The target is a bacterial YbjN domain-containing protein: MMMNFLEFVSQKAQACGWSISEVVSESMVSLNFSVEGRAEKVYVRPCGKTADDNTVIEFKSSGLVVPDDETLAHDLGFALLRRNGDMLMGHWGIEEVGGAQYFTIFVTQIANTMDMDEFKGAVNAILGERSRFNKVLQSATIGF

The starting antibody Fv, its heavy (HC) and light (LC) chains each numbered sequentially, is: VH: QVQLQQSDAELVKPGASVKISCKASGYTFTKYSMHWAKQKPEQGLEWIGYITPRSGKTKYNEKFKGKATLTADKSSSTAYMQLNSLTSEDSAVYFCKRLWPPHWGQGTTLTVSS VL: DIQMTQSPASLSVSVGETVTITCRASENINNFLAWYQQKQGKSPQLLVYAAKKLADGVPSRFSGSGSGTQYSLKINSLQSEDFGSYYCQHADFNYRTFGGGTRLEIK

Backbone model:
Amino acid sequence: MMMNFLEFVSQKAQACGWSISEVVSESMVSLNFSVEGRAEKVYVRPCGKTADDNTVIEFKSSGLVVPDDETLAHDLGFALLRRNGDMLMGHWGIEEVGGAQYFTIFVTQIANTMDMDEFKGAVNAILGERSRFNKVLQSATIGF
Amino acid sequence: QVQLQQSDAELVKPGASVKISCKASGYTFTKYSMHWAKQKPEQGLEWIGYITPRSGKTKYNEKFKGKATLTADKSSSTAYMQLNSLTSEDSAVYFCKRLWPPHWGQGTTLTVSS
Amino acid sequence: DIQMTQSPASLSVSVGETVTITCRASENINNFLAWYQQKQGKSPQLLVYAAKKLADGVPSRFSGSGSGTQYSLKINSLQSEDFGSYYCQHADFNYRTFGGGTRLEIK
Repeated sequence: MMMNFLEFVSQKAQACGWSISEVVSESMVSLNFSVEGRAEKVYVRPCGKTADDNTVIEFKSSGLVVPDDETLAHDLGFALLRRNGDMLMGHWGIEEVGGAQYFTIFVTQIANTMDMDEFKGAVNAILGERSRFNKVLQSATIGF
Repeated sequence: QVQLQQSDAELVKPGASVKISCKASGYTFTKYSMHWAKQKPEQGLEWIGYITPRSGKTKYNEKFKGKATLTADKSSSTAYMQLNSLTSEDSAVYFCKRLWPPHWGQGTTLTVSS
Repeated sequence: DIQMTQSPASLSVSVGETVTITCRASENINNFLAWYQQKQGKSPQLLVYAAKKLADGVPSRFSGSGSGTQYSLKINSLQSEDFGSYYCQHADFNYRTFGGGTRLEIK
């Protein structure tokens, strides 16, 4: 069901004590957060349907540019792939935006049954992974 | 083991061009980006840019666009930096540096004088 | 482009004193900041990375602090081997900017 997405996301965000930062389109919004002094943006949009006709909502935060250094890009990518196997919720991937590749954390949820705890859980999983990844990135820049 | 051997000091006249080399050994040259920095006497370091030797992709500090050109020769495992239209402001020590894991070259002194 | 403003440009101090060097970024750099020591005639050596983490083998009298746009290197109880030049550097994967440097001299 392509319900009124803006009503849905507004209601869930409000229940979590959050406000929508930007209405990007009728089918995409952003939420802004401050995590350890870093501004983090989470995008929310419908992204398709299951085989059983349930609407799927995607939460994502586009992270950092994949480095041009091949060894660093390989090491980071492999670390994130290993991390995916240990995550309770979500997955890292690579998203191309404007000709550049970004490490991006995704969470998907079935909209029809999503309650406040699942909405909050999806956002918190993204923010936690962003924080974890930033610490890895900081360590990877050592020795310049 | 890992070594970045830079070319010898240069004394050149204003308006000329110079090409500084950085020969890598002890690692697989094409798997690592190479960065360049400038250090003027009694002043700080400035990042110039980098090259990825496998693809030849470069990125430059805005200040050095048009001044510096970065290239790499995969067959000799050597990175190059060409500096054009030299002035006394280009007199400095120039370093190459492997990004990750980091390793610095010994530096190349460039003196531009009339 | 991110600009790094380092201060002071030079500092004359005695052994045993405590020194603080600061570095300001033109925008939030999210602790992607390193501190280097450079002795005359040598290449820079890493002291601190990720704003606050000491590199291996660096004495505990060195410490890094700060976040966002404001960062500091503190050297407690200066030793004679600590004199030289110090640089901050912002570095992410594709971009590098050094501060102007601080010359630390014996008073």

All structures and binding effects here are computed estimates, untested by experiment.

The first variant is HC Leu99Thr, in CDR-H3, where the leucine lies against target Asp69 and the C-terminal Phe144. Versus the starting design, it is probably a far weaker binder. No reliable complex emerges, perhaps because a short, polar threonine covers the phenyl ring poorly. Leucine stays.

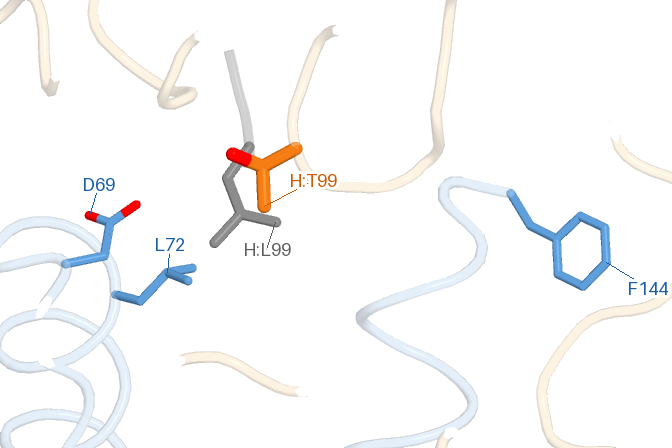
HC Leu99Thr near target Asp69, Leu72 and Phe144, with the old side chain gray, the new one orange and the target blue. In every panel, a dashed line is a polar contact in that particular model; only those that persist from model to model count as bonds in the text.

LC Tyr49Arg replaces a framework ring resting on target Ser139 and Ile142. Predicted binding is flat. The arginine hydrogen-bonds to the Ser139 backbone, which may offset the lost packing, and the edit is not kept.

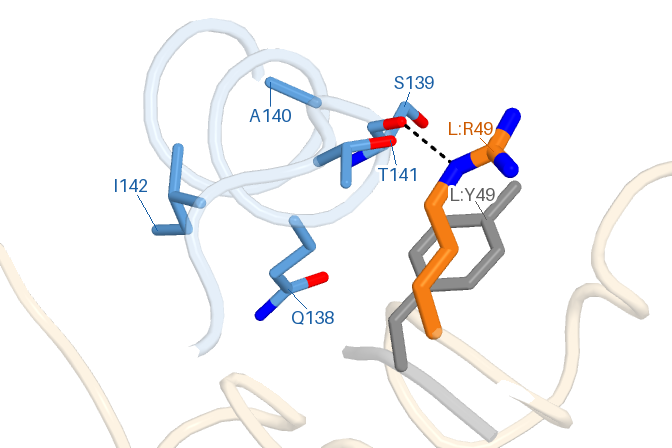
LC Tyr49Arg beside target residues Gln138 to Ile142.

HC Trp100Tyr comes paired with LC Asn30Asp. The CDR-H3 tryptophan touches target Thr71, Leu72, Ala140 and Ile142, while the CDR-L1 asparagine meets Arg38 and bonds through its backbone to Gln138. The pair comes out better in the prediction and becomes the working design. The tyrosine keeps Thr71 and Leu72 and adds a hydrogen bond to Asp75, and the aspartate forms a salt bridge with Arg38. Both supply a partner for a target charge, so either could be responsible.

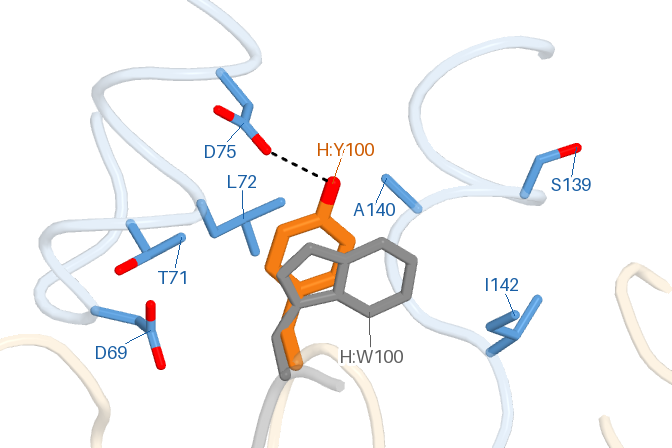
HC Trp100Tyr with target Thr71, Leu72, Asp75, Ala140 and Ile142.

LC Phe32Trp enlarges a CDR-L1 ring seated on target Leu137, Gln138 and Thr141. I'd call it a heavy loser for predicted binding. The model finds no convincing arrangement, and I suspect the indole is too large to lie against this helix.

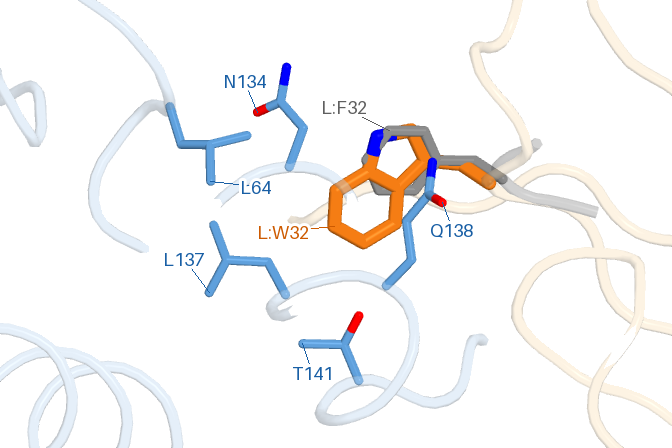
LC Phe32Trp near target Asn134, Leu137, Gln138 and Thr141.

LC Asn94His alters a CDR-L3 residue with no consistent target contact in the working design. Once introduced, it has essentially no effect on computed binding. The histidine reaches target Val65, but HC Leu99 loses Asp69, possibly an even trade. It is set aside.

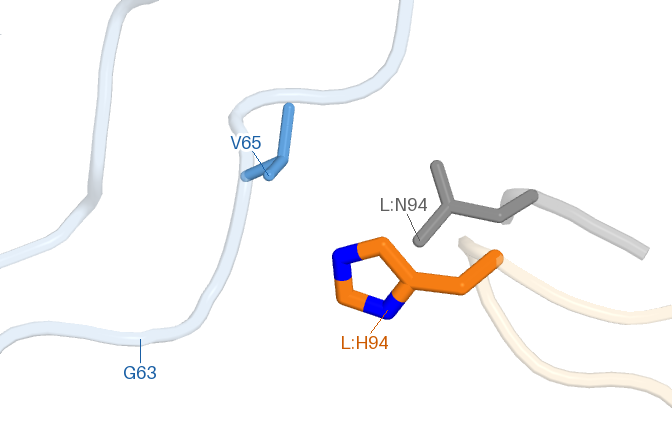
LC Asn94His beside target Gly63 and Val65.

The next variant combines HC Arg54His, HC Tyr100Ser and LC Gln89Met. The CDR-H2 arginine forms a salt bridge with target Glu70, the tyrosine engages Thr71, Leu72 and Asp75, and the CDR-L3 glutamine touches Phe144. Versus the working design, this is probably a much weaker binder. The histidine only grazes Glu70, the serine makes just a backbone bond to Gly143, and the methionine has no stable partner. Contact with Asp69 also thins, so the blame may be shared.

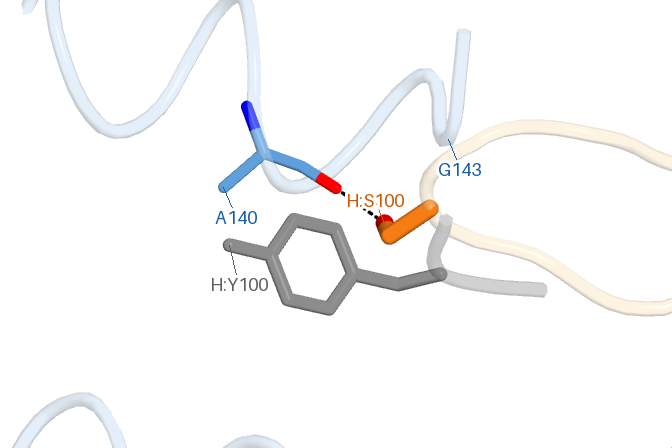
HC Tyr100Ser near target Ala140 and Gly143, with the old binder laid onto the new pose.

HC Thr52His, LC Tyr49Ser and LC Gln89Trp change residues that touch, respectively, target Asp68, Ser139 and Ile142, and Phe144. Modelled binding is sharply down. The tryptophan still meets Phe144, but the CDR-H2 histidine contacts Glu70 instead of Asp68 and the serine hardly reaches Ser139. Hydrogen bonds from HC Lys31 to Thr71 and LC Lys53 to Ser139 are lost too, suggesting a wider disturbance of the fit.

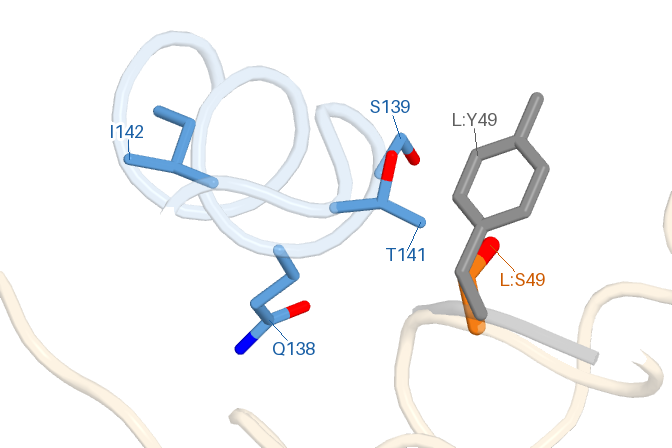
LC Tyr49Ser with target Gln138, Ser139, Thr141 and Ile142.

HC Tyr32Phe and HC Lys97Asn are tried with LC Phe32Trp. The CDR-H1 tyrosine leans on target Thr71, the CDR-H3 lysine touches Phe144 and bonds to its backbone, and the phenylalanine covers Leu137, Gln138 and Thr141. Against the working design, the prediction is far worse, with no dependable complex. LC Phe32Trp did that alone, so we learn little about the HC edits.

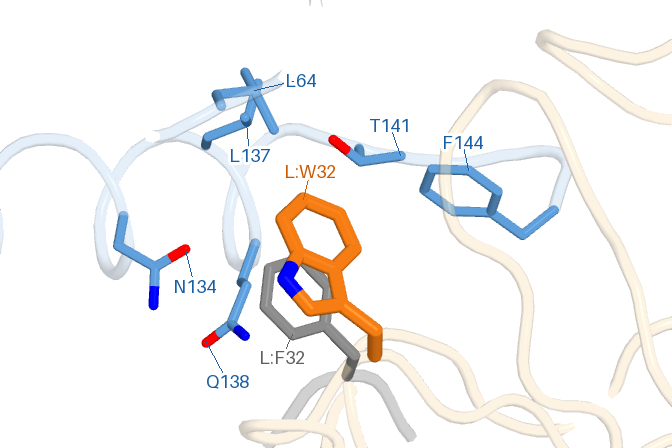
LC Phe32Trp with target Leu137, Gln138, Thr141 and Phe144.

Next come HC Tyr50Arg, HC Leu99Ile and LC Asn31Leu. The CDR-H2 tyrosine hydrogen-bonds to target Asp68, the leucine contacts Asp69 and Phe144, and the CDR-L1 asparagine touches Gln138. I'd call the set a major loser for expected binding. No trustworthy structure results. Isoleucine branches at the beta carbon, as threonine does, which might suit HC position 99 badly, but the other edits could equally be at fault.

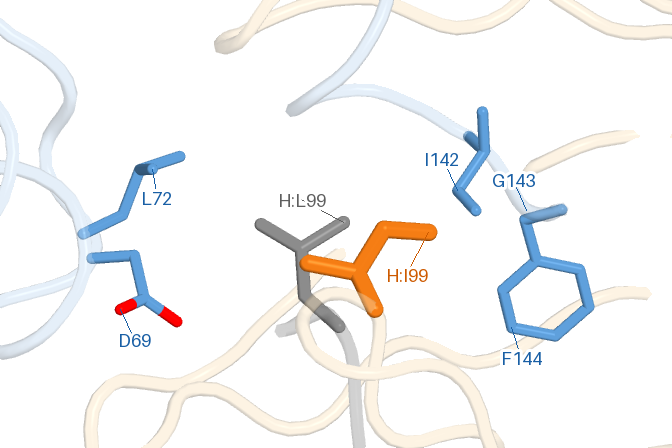
HC Leu99Ile near target Asp69, Leu72 and Phe144.

LC Ala91Ile, in CDR-L3, enlarges a residue that only brushes target Thr141 and Phe144. In this binder, it is predicted to impair binding. The isoleucine finds no lasting contact, so its bulk apparently goes unaccommodated in this setting. It is not kept.

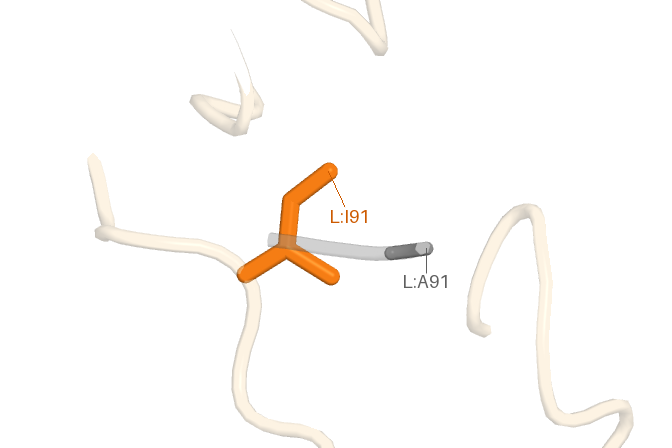
LC Ala91Ile, with the old binder laid onto the new pose and no target residue close enough to draw.

HC Lys57His replaces a CDR-H2 lysine salt-bridged to target Asp68. Versus the working design, this variant is probably the weaker binder. Histidine still hydrogen-bonds to Asp68, but it is shorter and mostly uncharged, so the lost ion pair is the likely cost.

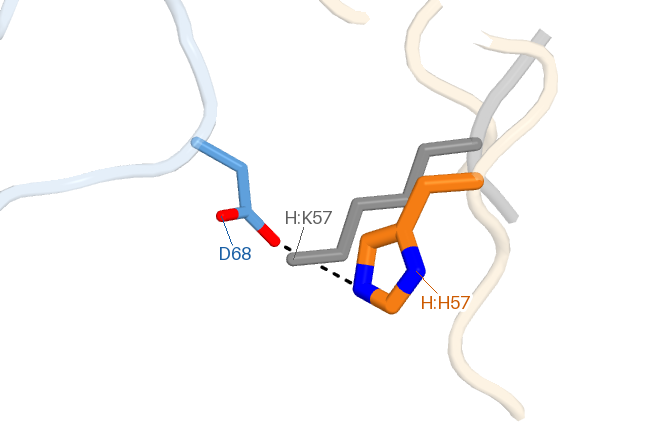
HC Lys57His beside target Asp68.

HC Tyr32Gln, HC Leu99His and HC Tyr100Leu together alter the residues facing target Thr71, Asp69 and Phe144, and Thr71, Leu72 and Asp75, respectively. Predicted binding falls steeply, and the model cannot place the antibody with confidence. Removing both tyrosine rings while making the leucine site polar plausibly strips too much packing, though no edit can be singled out.

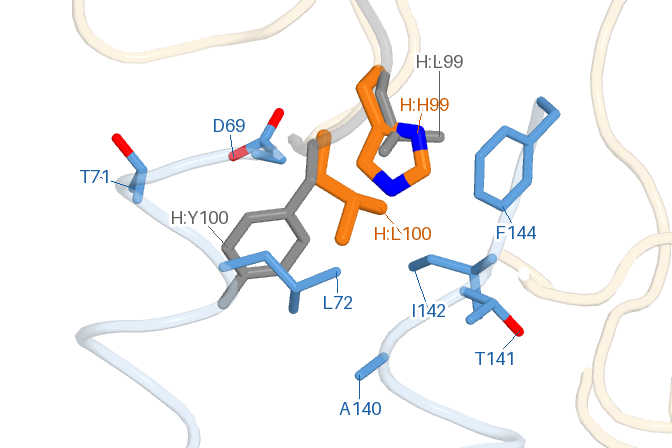
HC Tyr100Leu and HC Leu99His near target Asp69, Thr71, Leu72 and Phe144, with the variant laid onto the earlier design's pose.

HC His35Met, LC Asn28Asp and LC Asp30Thr all fall in the CDR1 loops. The histidine touches target Phe144, the asparagine bonds to the Gly37 backbone, and the aspartate pairs with Arg38. The computed result is far worse than the working design, without a credible complex. Threonine cannot keep the salt bridge, and aspartate cannot donate a hydrogen bond as asparagine does, but their shares and the methionine's are unresolved.

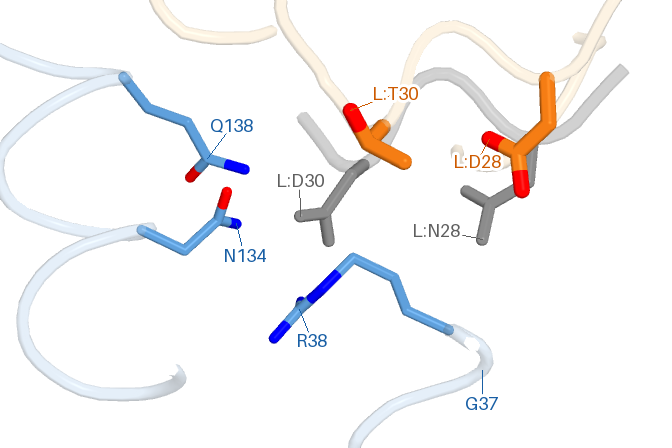
LC Asp30Thr and LC Asn28Asp with target Gly37, Arg38 and Gln138.

HC Pro102Val, in CDR-H3, joins LC Ala91Ile and LC Asn94His. The proline skims target Ile142, the alanine skims Thr141 and Phe144, and the asparagine has no regular partner. I'd call this a winner for predicted binding, and it becomes the working design.

The valine contacts Gly143 and Phe144 and makes a backbone hydrogen bond with Gly143; unlike proline, it has an amide hydrogen to offer. The isoleucine now reaches Thr141 and Phe144, and the histidine touches Val65 and Pro67, bonding to the Val65 backbone. HC Tyr100 gains Phe144 but loses its Asp75 bond. Since the LC edits were individually unfavorable and neutral, the valine may seat the target's tail so that they become useful, though it is never tried alone.

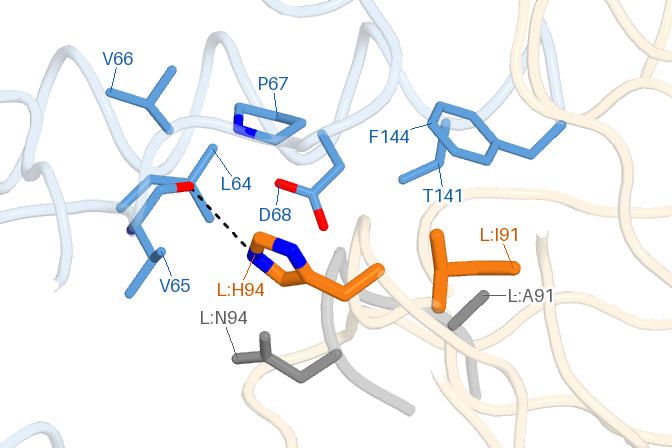
LC Asn94His and LC Ala91Ile with target Val65, Pro67, Thr141 and Phe144.

LC Phe32Trp is now combined with LC Ile91Leu. The phenylalanine lies along target Asn134, Leu137, Gln138 and Thr141, and the isoleucine against Thr141 and Phe144. Introduced together, they severely impair modelled binding. No reliable structure appears, as with every variant carrying this tryptophan, so the leucine cannot be judged.

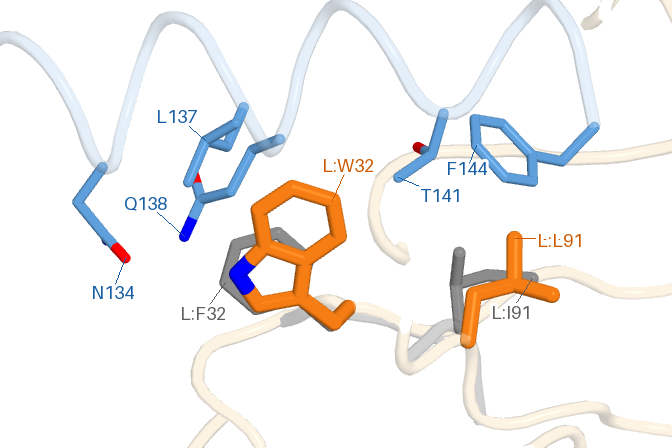
LC Phe32Trp and LC Ile91Leu near target Leu137, Gln138, Thr141 and Phe144, with the variant laid onto the earlier design's pose.

HC Pro101Thr changes a CDR-H3 proline in only glancing contact with target Gly143. Versus the working design, it is probably the weaker binder. The threonine just brushes Ile142. CDR-H2 gains contacts along Asp68 to Glu70, while CDR-H1 loses backbone bonds to Asp69 and Thr71. I infer that the proline shapes its loop and thereby positions the heavy chain.

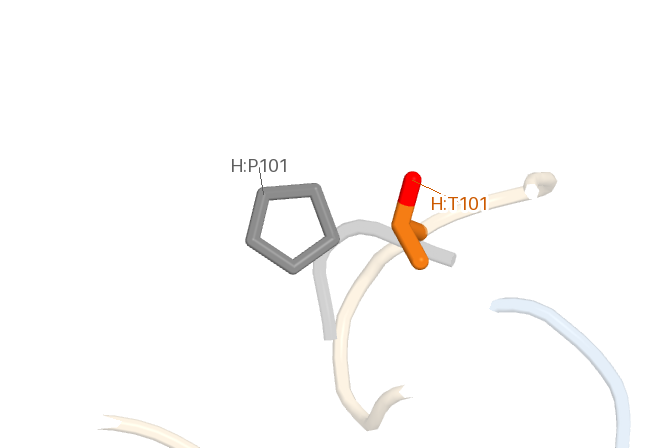
HC Pro101Thr, with the old binder laid onto the new pose and no target residue close enough to draw.

LC Arg96Met replaces a CDR-L3 arginine lying against target Phe144. Predicted binding is up, and the edit is kept. The methionine makes no persistent target contact, while HC Tyr100 regains its Asp75 bond and LC Asn28 loses its bond to Gly37. The contacts do not clearly explain the gain, though removing a charge beside the phenyl ring might help.

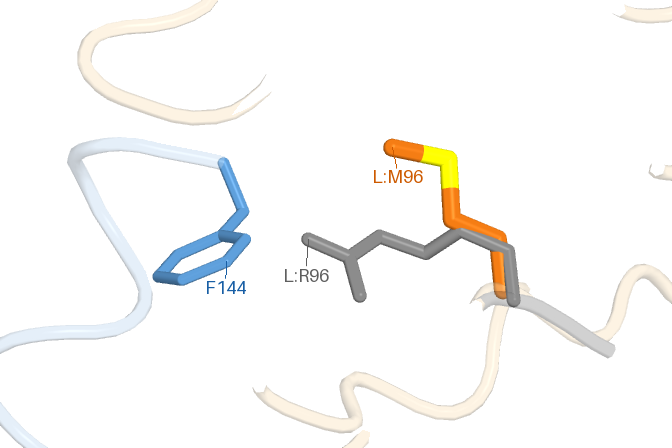
LC Arg96Met beside target Phe144.

The best design carries HC Trp100Tyr and Pro102Val with LC Asn30Asp, Ala91Ile, Asn94His and Arg96Met. Its interface is confidently modelled, and it is predicted to bind far better than the start: VH: QVQLQQSDAELVKPGASVKISCKASGYTFTKYSMHWAKQKPEQGLEWIGYITPRSGKTKYNEKFKGKATLTADKSSSTAYMQLNSLTSEDSAVYFCKRLYPVHWGQGTTLTVSS VL: DIQMTQSPASLSVSVGETVTITCRASENIDNFLAWYQQKQGKSPQLLVYAAKKLADGVPSRFSGSGSGTQYSLKINSLQSEDFGSYYCQHIDFHYMTFGGGTRLEIK

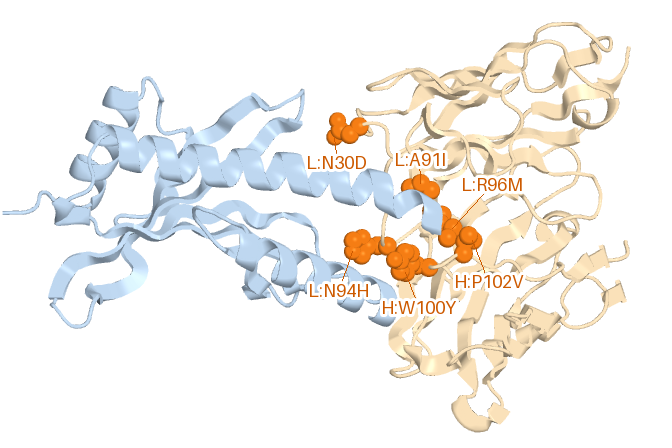
The final complex, target pale blue and binder pale orange, with side chains that differ from the start as orange spheres.

The predictions favor a binder that encloses the target's C-terminal tail. HC Leu99, HC Val102, LC Ile91 and LC Phe93 give Phe144 nonpolar surroundings, while HC Lys97 and LC Tyr36 bond to its backbone. The tail's preceding helix suits phenylalanine at LC 32, whereas LC 49 tolerates tyrosine or arginine.

Around the target's acidic stretch, the models favor positive charges and hydrogen-bond donors: HC Lys57 and Tyr50 for Asp68, HC Ser33 for Asp69, HC Arg54 for Glu70 and HC Tyr100 for Asp75. Target Arg38 is matched by aspartate at LC 30. Methionine is preferred to arginine at LC 96, and isoleucine at LC 91 appears to depend on its companion edits.

The clearest things to avoid, by these predictions, are tryptophan at LC 32, threonine at HC 99 or HC 101, and histidine at HC 57.